Mutating a nanobody against an NlpC/P60 family protein

The starting design is a 116-residue nanobody (VHH) that sits against an NlpC/P60 family protein from Hyphomicrobiales, using its CDR loops and part of its framework. All structures and outcomes here are computed predictions, not assay measurements.

Target sequence: MSASFDQIVAEAKSWIGVKFKKGGRDRMGVDCIGLLVNVGRSCGIEINDTTEYSFDPEPAKFQQLVYGQTDPMPFQGLKPGSIILLRQSIFPMHTGILSRDAHGRLSVINANLHKRQVVEQPYTDWKDMVISLRSYKGVV

Starting nanobody: QVQLVESGGGLVQPGGRLRLSCAASGFTSSIIIMQWYRQSPGTERELVAAIEIKNGVADYGDSVKGRFTISRDNAKTTVYLEMNSLKPEDTATYYCSALTRDDFYWGRGTQVTVSS

Modelled complex:
């Protein structure tokens, strides 16, 4: 009954093209936390969405949300279906889900402000900005 | 055992300066980012400064830009906060934090008091 990494990837891919919306929590729009929460919950994973989150949250609150709801994953292997904590500046304020594209290359599915939607981007665009690799709790 | 130990806090006059240190020890994973936060009673923790350990790139909260400088000592995994032109509004408990691949860590904090 536990969710699999493959189910996480399949669910995350179903969100590609959904609009970016600060605080968004449904198919009309999501931000990066909204994507994380929706993917997990759609796979039957218990994950809490904090009402303390704001559109410009303090970095500590954002980081505590991510670290407190996930387990660490080893960096070796870069397993698809993992959650990836990213920085876009110095502060780690972004997340995505590792996947593979149609050509088998590592990718990051993420709700992207600049692209104004959920997109799949090459992992190589993000590799120097990776802070942590995580999994949803209970995934096999 | 993982530890973050802050030091260098104290009482200082407005316009004065202090240097805080945060010594990291016992880490088995590489520290990626070290940060300084502060908190006054009745407020939320506020980001003060952060530094990426690998490349030394730093950034600051708006309220301290131009007055505070974060730096590192790669040989000892120690991070410093140079605090200049201190104001009463800078009075707070200052906390060091570290992000690794595995977890997010806090120190115990050190008190900075800016008053006449």
């Amino acid at each position: 009954m536990s969710a699999s990494f493959d189910q996480i990837v399949a669910e995350a891919k179903s969100w590609i093209g959904v609009k970016f919306k600060k605080g968004g929590r449904d198919r009309m729009g999501v931000d990066c936390i909204g994507l994380l929460v929706n993917v997990g919950r759609s796979c039957g994973i218990e994950i809490n969405d904090t009402t303390e989150y704001s559109f410009d949250p303090e970095p500590a609150k954002f980081q505590q949300l991510v670290y407190g709801q996930t387990d660490p994953m080893p960096f070796q292997g870069l397993k698809p279906g993992s959650i990836i904590l990213l920085r876009q500046s110095i502060f780690p304020m972004h997340t995505g889900i590792l996947s593979r594209d149609a050509h088998g290359r590592l990718s990051v599915i993420n709700a992207n402000l600049h692209k104004r939607q959920v997109v799949e981007q090459p992992y190589t665009d993000w590799k120097d900005m990776v802070i942590s690799l995580r999994s949803y709790k209970g995934v096999v | 055992q993982v530890q973050l130990v802050e030091s260098g806090g104290g009482l200082v006059q407005p316009g004065g300066r202090l240097r805080l240190s945060c010594a990291a020890s016992g880490f088995t994973s590489s520290i990626i980012i070290m940060q300084w936060y502060r908190q006054s009673p009745g407020t939320e923790r506020e980001l003060v400064a952060a530094i990426e350990i690998k490349n030394g790139v730093a950034d600051y909260g708006d309220s301290v830009k131009g007055r505070f400088t974060i730096s590192r000592d790669n040989a000892k995994t120690t991070v410093y906060l140079e605090m200049n032109s201190l104001k009463p509004e800078d009075t707070a408990t200052y906390y060091c934090s570290a992000l690794t691949r595995d977890d997010f860590y806090w120190g115990r904090g050190t008190q900075v008091t800016v008053s006449s």

Numbering runs sequentially along each chain and follows no antibody scheme. On the target's helical side, binder Y37 and W106 lie against A60, binder E44 forms a salt bridge with K61, and binder Q35 hydrogen-bonds to Q63. Binder L47, A50 and D59 cover a hydrophobic target loop at I90 and F91, while CDR1 and CDR3 reach the target strand running from I131 to R134.

Each mutant is made from, and compared with, the best design so far, called the reference. The starting design is the first reference.

1. What does L99E do in CDR3? Result: the predicted effect is strongly negative. The leucine rests against target Q63 and P92, whereas the glutamate mutant has no reliable placement on the target. A likely reason is the cost of burying a charge where a hydrocarbon side chain sat. L99 stays.

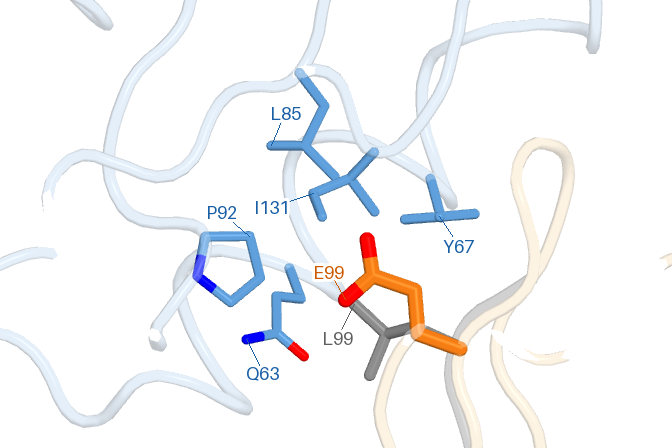
L99E laid onto the earlier design's pose, with the old side chain gray, the new one orange, and target Q63, Y67, L85, P92 and I131 blue. These views use one predicted model apiece and draw its polar contacts as dashes; the description keeps to bonds found in a majority of the models.

2. What about L99G at the same position? Result: it is predicted to weaken binding greatly. Glycine has no side chain to take over leucine's packing on target Q63 and P92, and the modelled complex becomes uncertain. Since no charge is added, leucine's bulk or backbone preference probably matters too. The reference is unchanged.

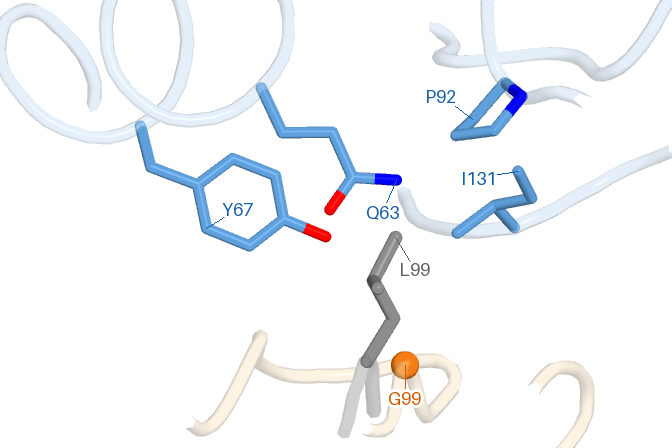
L99G with target Q63, Y67, P92 and I131.

3. How does E52N in CDR2 fare? Result: the predicted effect is negative, and the mutation is dropped. Binder E52 forms a salt bridge with R87 on a target strand. Asparagine can hydrogen-bond but lacks the negative charge, a plausible cause, though the mutant's position is too uncertain to read contacts from.

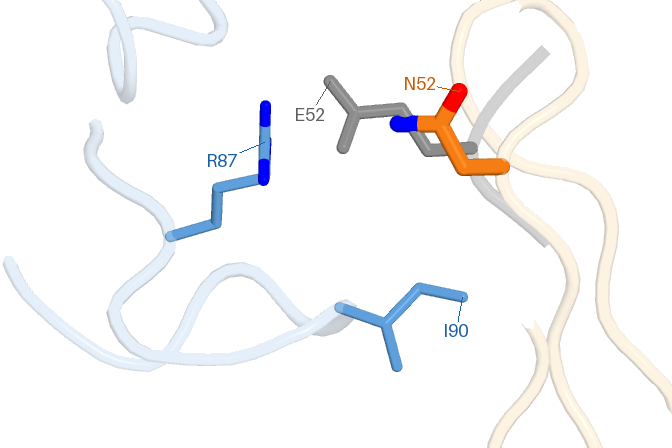
E52N beside target R87 and I90.

4. What happens with E52R? Result: binding is predicted to weaken. The salt-bridging glutamate gives way to a positive side chain that would be expected to repel target R87, and no dependable pose emerges. Together with the asparagine mutant, this suggests the position needs an acid. E52 remains.

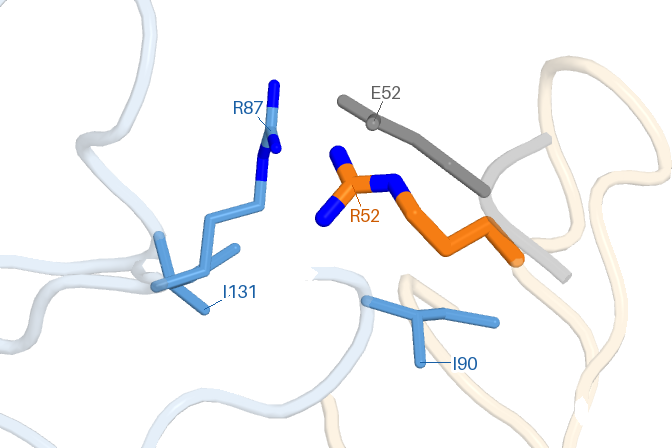
E52R with target R87, I90 and I131.

5. What does D102L change in CDR3? Result: the predicted effect is positive. The backbone hydrogen bond to target R134 persists, and leucine adds packing on P72 in a target loop, whose nonpolar ring plausibly suits it better than aspartate. Elsewhere, binder Y37 gains contact with target P59 and a hydrogen bond to Q63, and binder V57 meets target I90. This mutant becomes the reference.

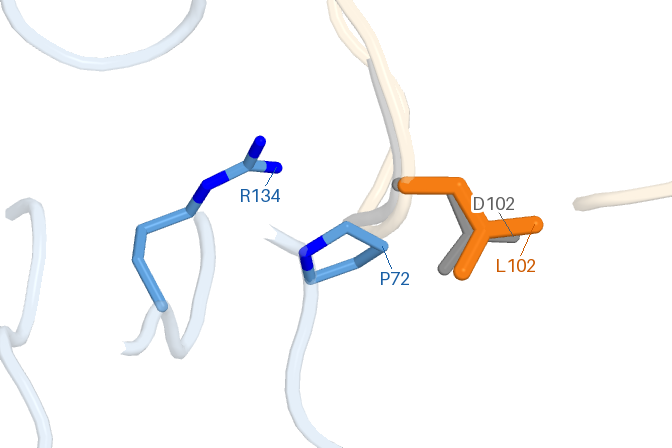
D102L with target P72 and R134.

6. And next door, D103Y? Result: this mutation is predicted to weaken binding. Aspartate and tyrosine both only graze target Y67 and R134, so the local contacts explain little. Farther off, binder Y37 loses its hydrogen bond to target Q63, and binder V57 leaves target I90. Removing a negative charge near R134 may also cost something. D103 is retained.

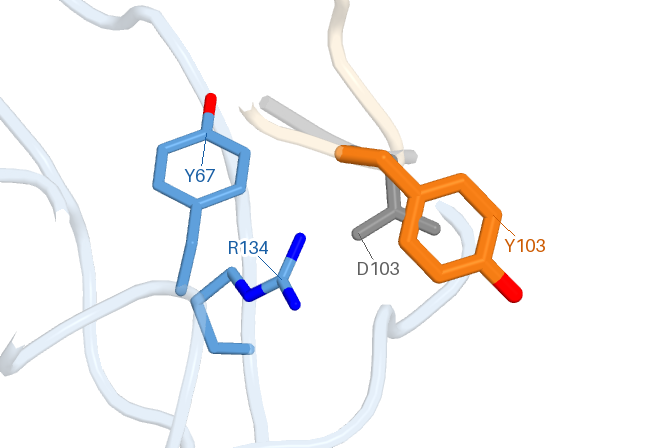
D103Y near target Y67 and R134.

7. How does F104L in CDR3 compare? Result: it is predicted to strengthen binding. Leucine touches the same target helix residues as phenylalanine: Q63, Q64 and Y67. Hydrogen bonds from binder Y37 to the target's A60 backbone and from binder R101 to target S132 disappear, so the contacts do not explain the gain. The smaller side chain may simply fit more easily. The reference now carries D102L and F104L.

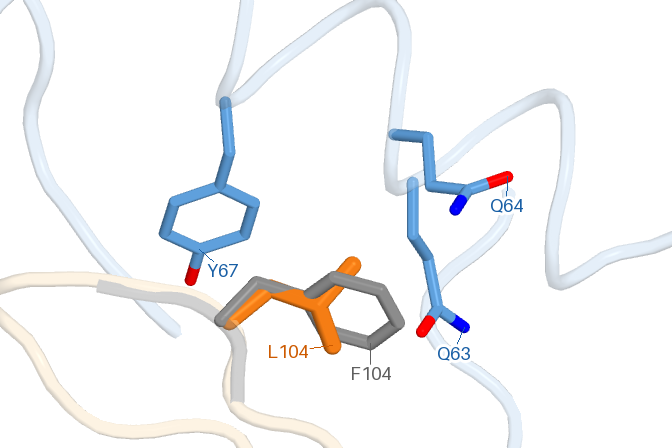
F104L against target Q63, Q64 and Y67.

8. What follows from L102W? Result: the predicted effect is negative. Tryptophan keeps leucine's contact with target P72 and the backbone bond to R134, and extends to M73 and P74. Binder Y37 regains its bond to target A60, but binder R101 loses one to the backbone of target I131. The large ring may nudge CDR3 out of place, so touching more of the target need not help. L102 stays.

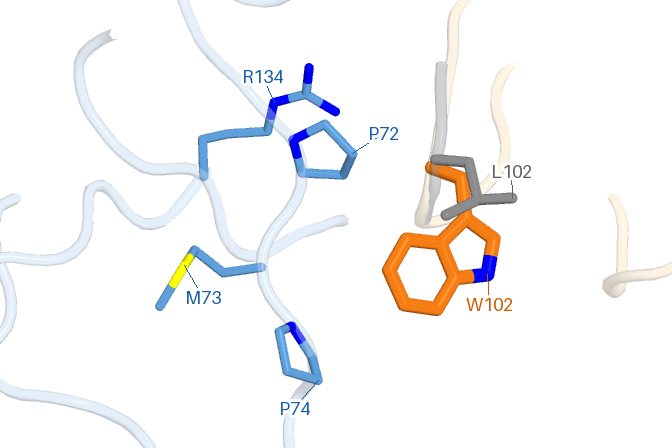
L102W with target P72, M73, P74 and R134.

9. What does the isomer swap L104I do? Result: the predicted effect is about neutral. Leucine meets target Q63, Q64 and Y67, while isoleucine keeps only Y67. Binder L99 gains target I131, but binder I33, Y37 and W106 lose their packing on target P92, P59 and A60, respectively. The position seems to tolerate either aliphatic shape despite these shifts. The reference keeps L104.

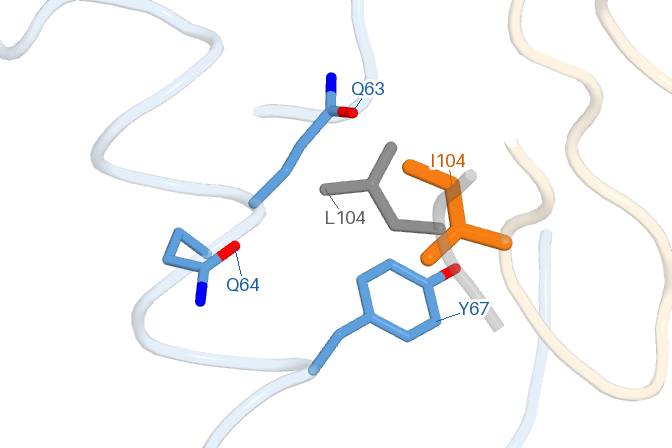
L104I beside target Q63, Q64 and Y67.

10. How does CDR3 respond to T100H? Result: binding is predicted to weaken sharply. Binder T100 hydrogen-bonds to target Y67 through its backbone, and the mutant cannot be placed with confidence. Histidine could in principle make the same bond, so that contact does not explain the loss. Perhaps threonine helps hold the loop's shape. The mutation is discarded.

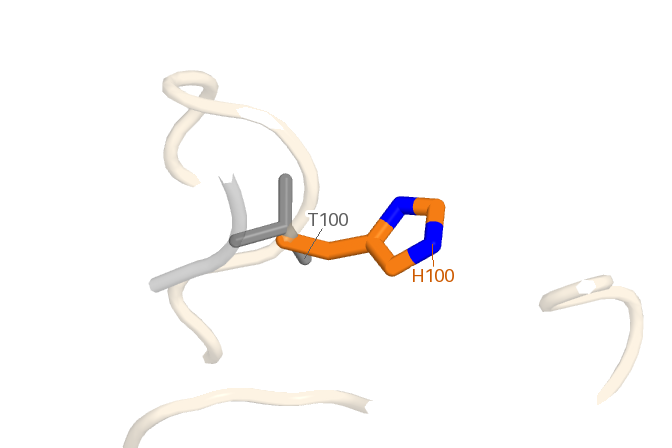
T100H laid onto the earlier design's pose, with no target residue near enough to draw.

11. What is the effect of I33T in CDR1? Result: the predicted effect is large and negative. Isoleucine lies against the nonpolar target residues P92 and I131, and with threonine the binding arrangement is unresolved. Threonine is similarly branched but smaller and more polar, probably a poor match for this patch. I33 stays.

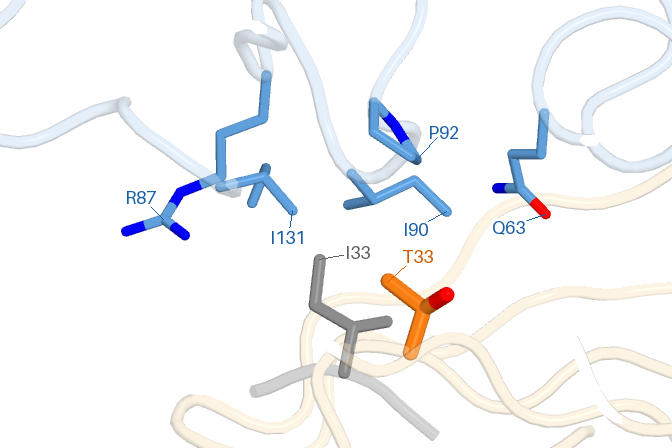
I33T among target Q63, R87, I90, P92 and I131.

12. What if the mutation is L104R? Result: it is predicted to weaken binding severely. Leucine's packing on target Q63, Q64 and Y67 gives way to an uncertain pose. Phenylalanine, leucine and isoleucine are all accommodated here, suggesting that this helix face prefers a hydrophobic partner to a long, charged one. The reference stands.

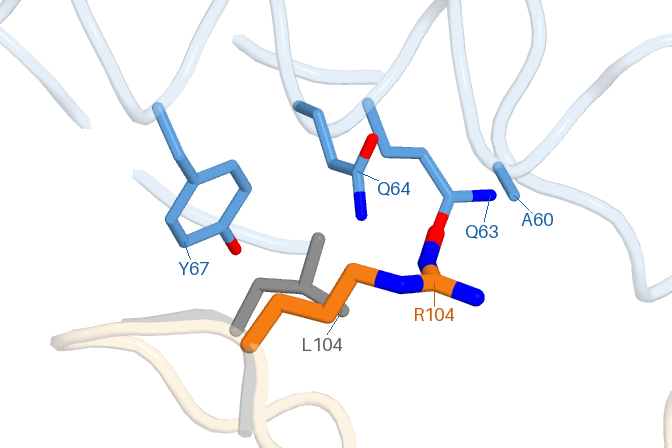
L104R with target A60, Q63, Q64 and Y67.

13. How does I33S fare? Result: the predicted effect is strongly negative. Serine offers little of the hydrocarbon that isoleucine sets against target P92 and I131, and no trustworthy complex results. With threonine also faring badly, the position appears to need nonpolar bulk. I33 is kept.

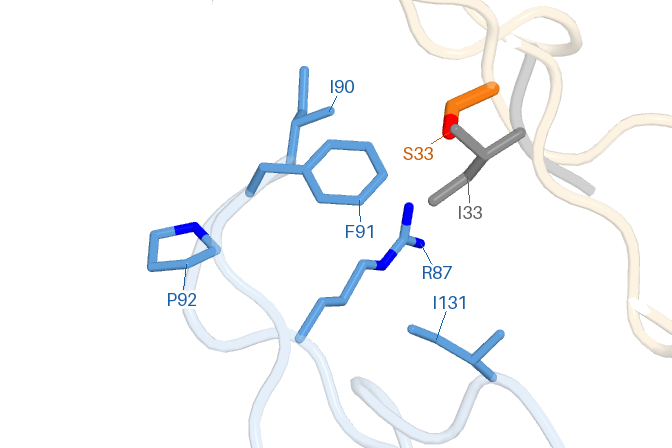
I33S among target R87, I90, F91, P92 and I131.

14. What comes of E52D? Result: it is predicted to strengthen binding greatly. In the reference, glutamate pairs with target R87 and also leans on I90. Aspartate, one methylene shorter, keeps just the salt bridge. Binder I33 now reaches target I90, binder L99 gains target M93 and I131, and both leave P92. The shorter acid may preserve the charge pair while letting its hydrophobic neighbours settle better. This mutant becomes the reference.

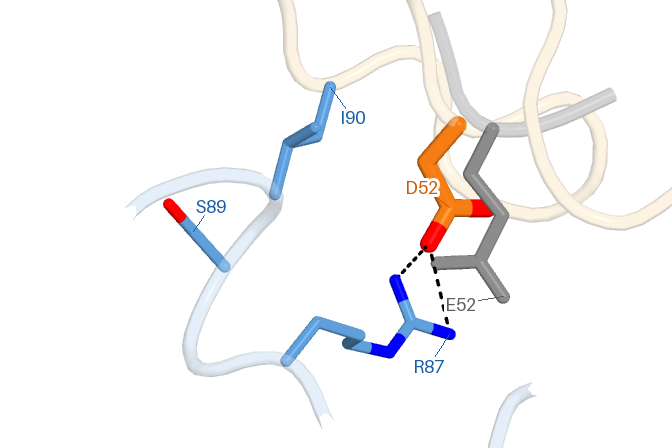
E52D with target R87, S89 and I90.

15. What does L99M do in this setting? Result: the predicted effect is strongly negative. Leucine sits against target Y67, M93 and I131. Methionine keeps Y67 and I131, but exchanges M93 for Q63 and P92. Since glutamate and glycine also fare badly, leucine's branched shape probably matters as well as its hydrophobicity. L99 stays.

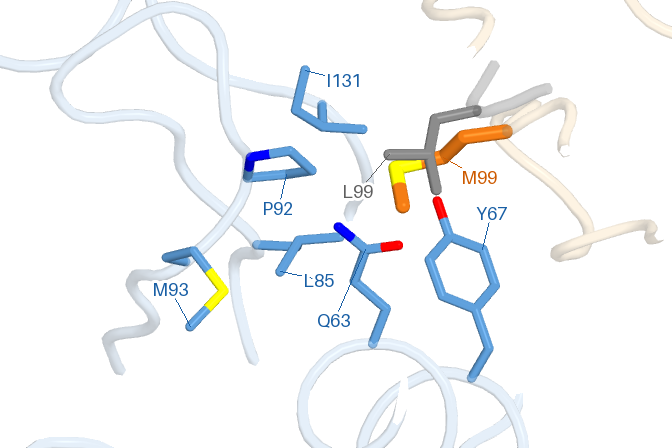
L99M among target Q63, Y67, L85, P92, M93 and I131.

The best design overall is mutant 14, carrying E52D, D102L and F104L. It is predicted to bind far better than the starting design, and its interface is modelled with confidence.

Final nanobody: QVQLVESGGGLVQPGGRLRLSCAASGFTSSIIIMQWYRQSPGTERELVAAIDIKNGVADYGDSVKGRFTISRDNAKTTVYLEMNSLKPEDTATYYCSALTRLDLYWGRGTQVTVSS

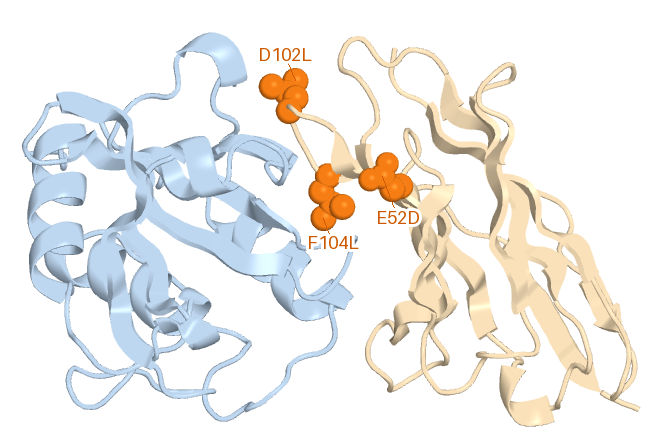
The whole final complex, with the target pale blue, the binder pale orange, and side chains that differ from the start as orange spheres.

For this target, the predictions favor a closely fitted hydrophobic center: binder I33 against target I90 and I131, and binder L99 against target Y67, M93 and I131. Beside it, they favor an acid at binder position 52 facing target R87, with aspartate well ahead of glutamate. Medium-sized aliphatic side chains do best at two more CDR3 sites: leucine at 102 on target P72, and leucine or isoleucine at 104 on the helix bearing Y67.

The predictions also favor keeping binder T100 and D103, the latter forming a salt bridge with target R134 in the final model. Binder Q35, Y37, E44 and W106 hold the target's helix, L47, A50 and D59 cover its F91 loop, and R101 rests on its F75, though no mutant tests these positions.

The substitutions the predictions disfavor are small polar residues at binder position 33, loss or reversal of the charge at 52, and a long positive side chain at 104. The same goes for the rings tried at 100, 102 and 103, and for every replacement tried at 99, even one as seemingly mild as methionine.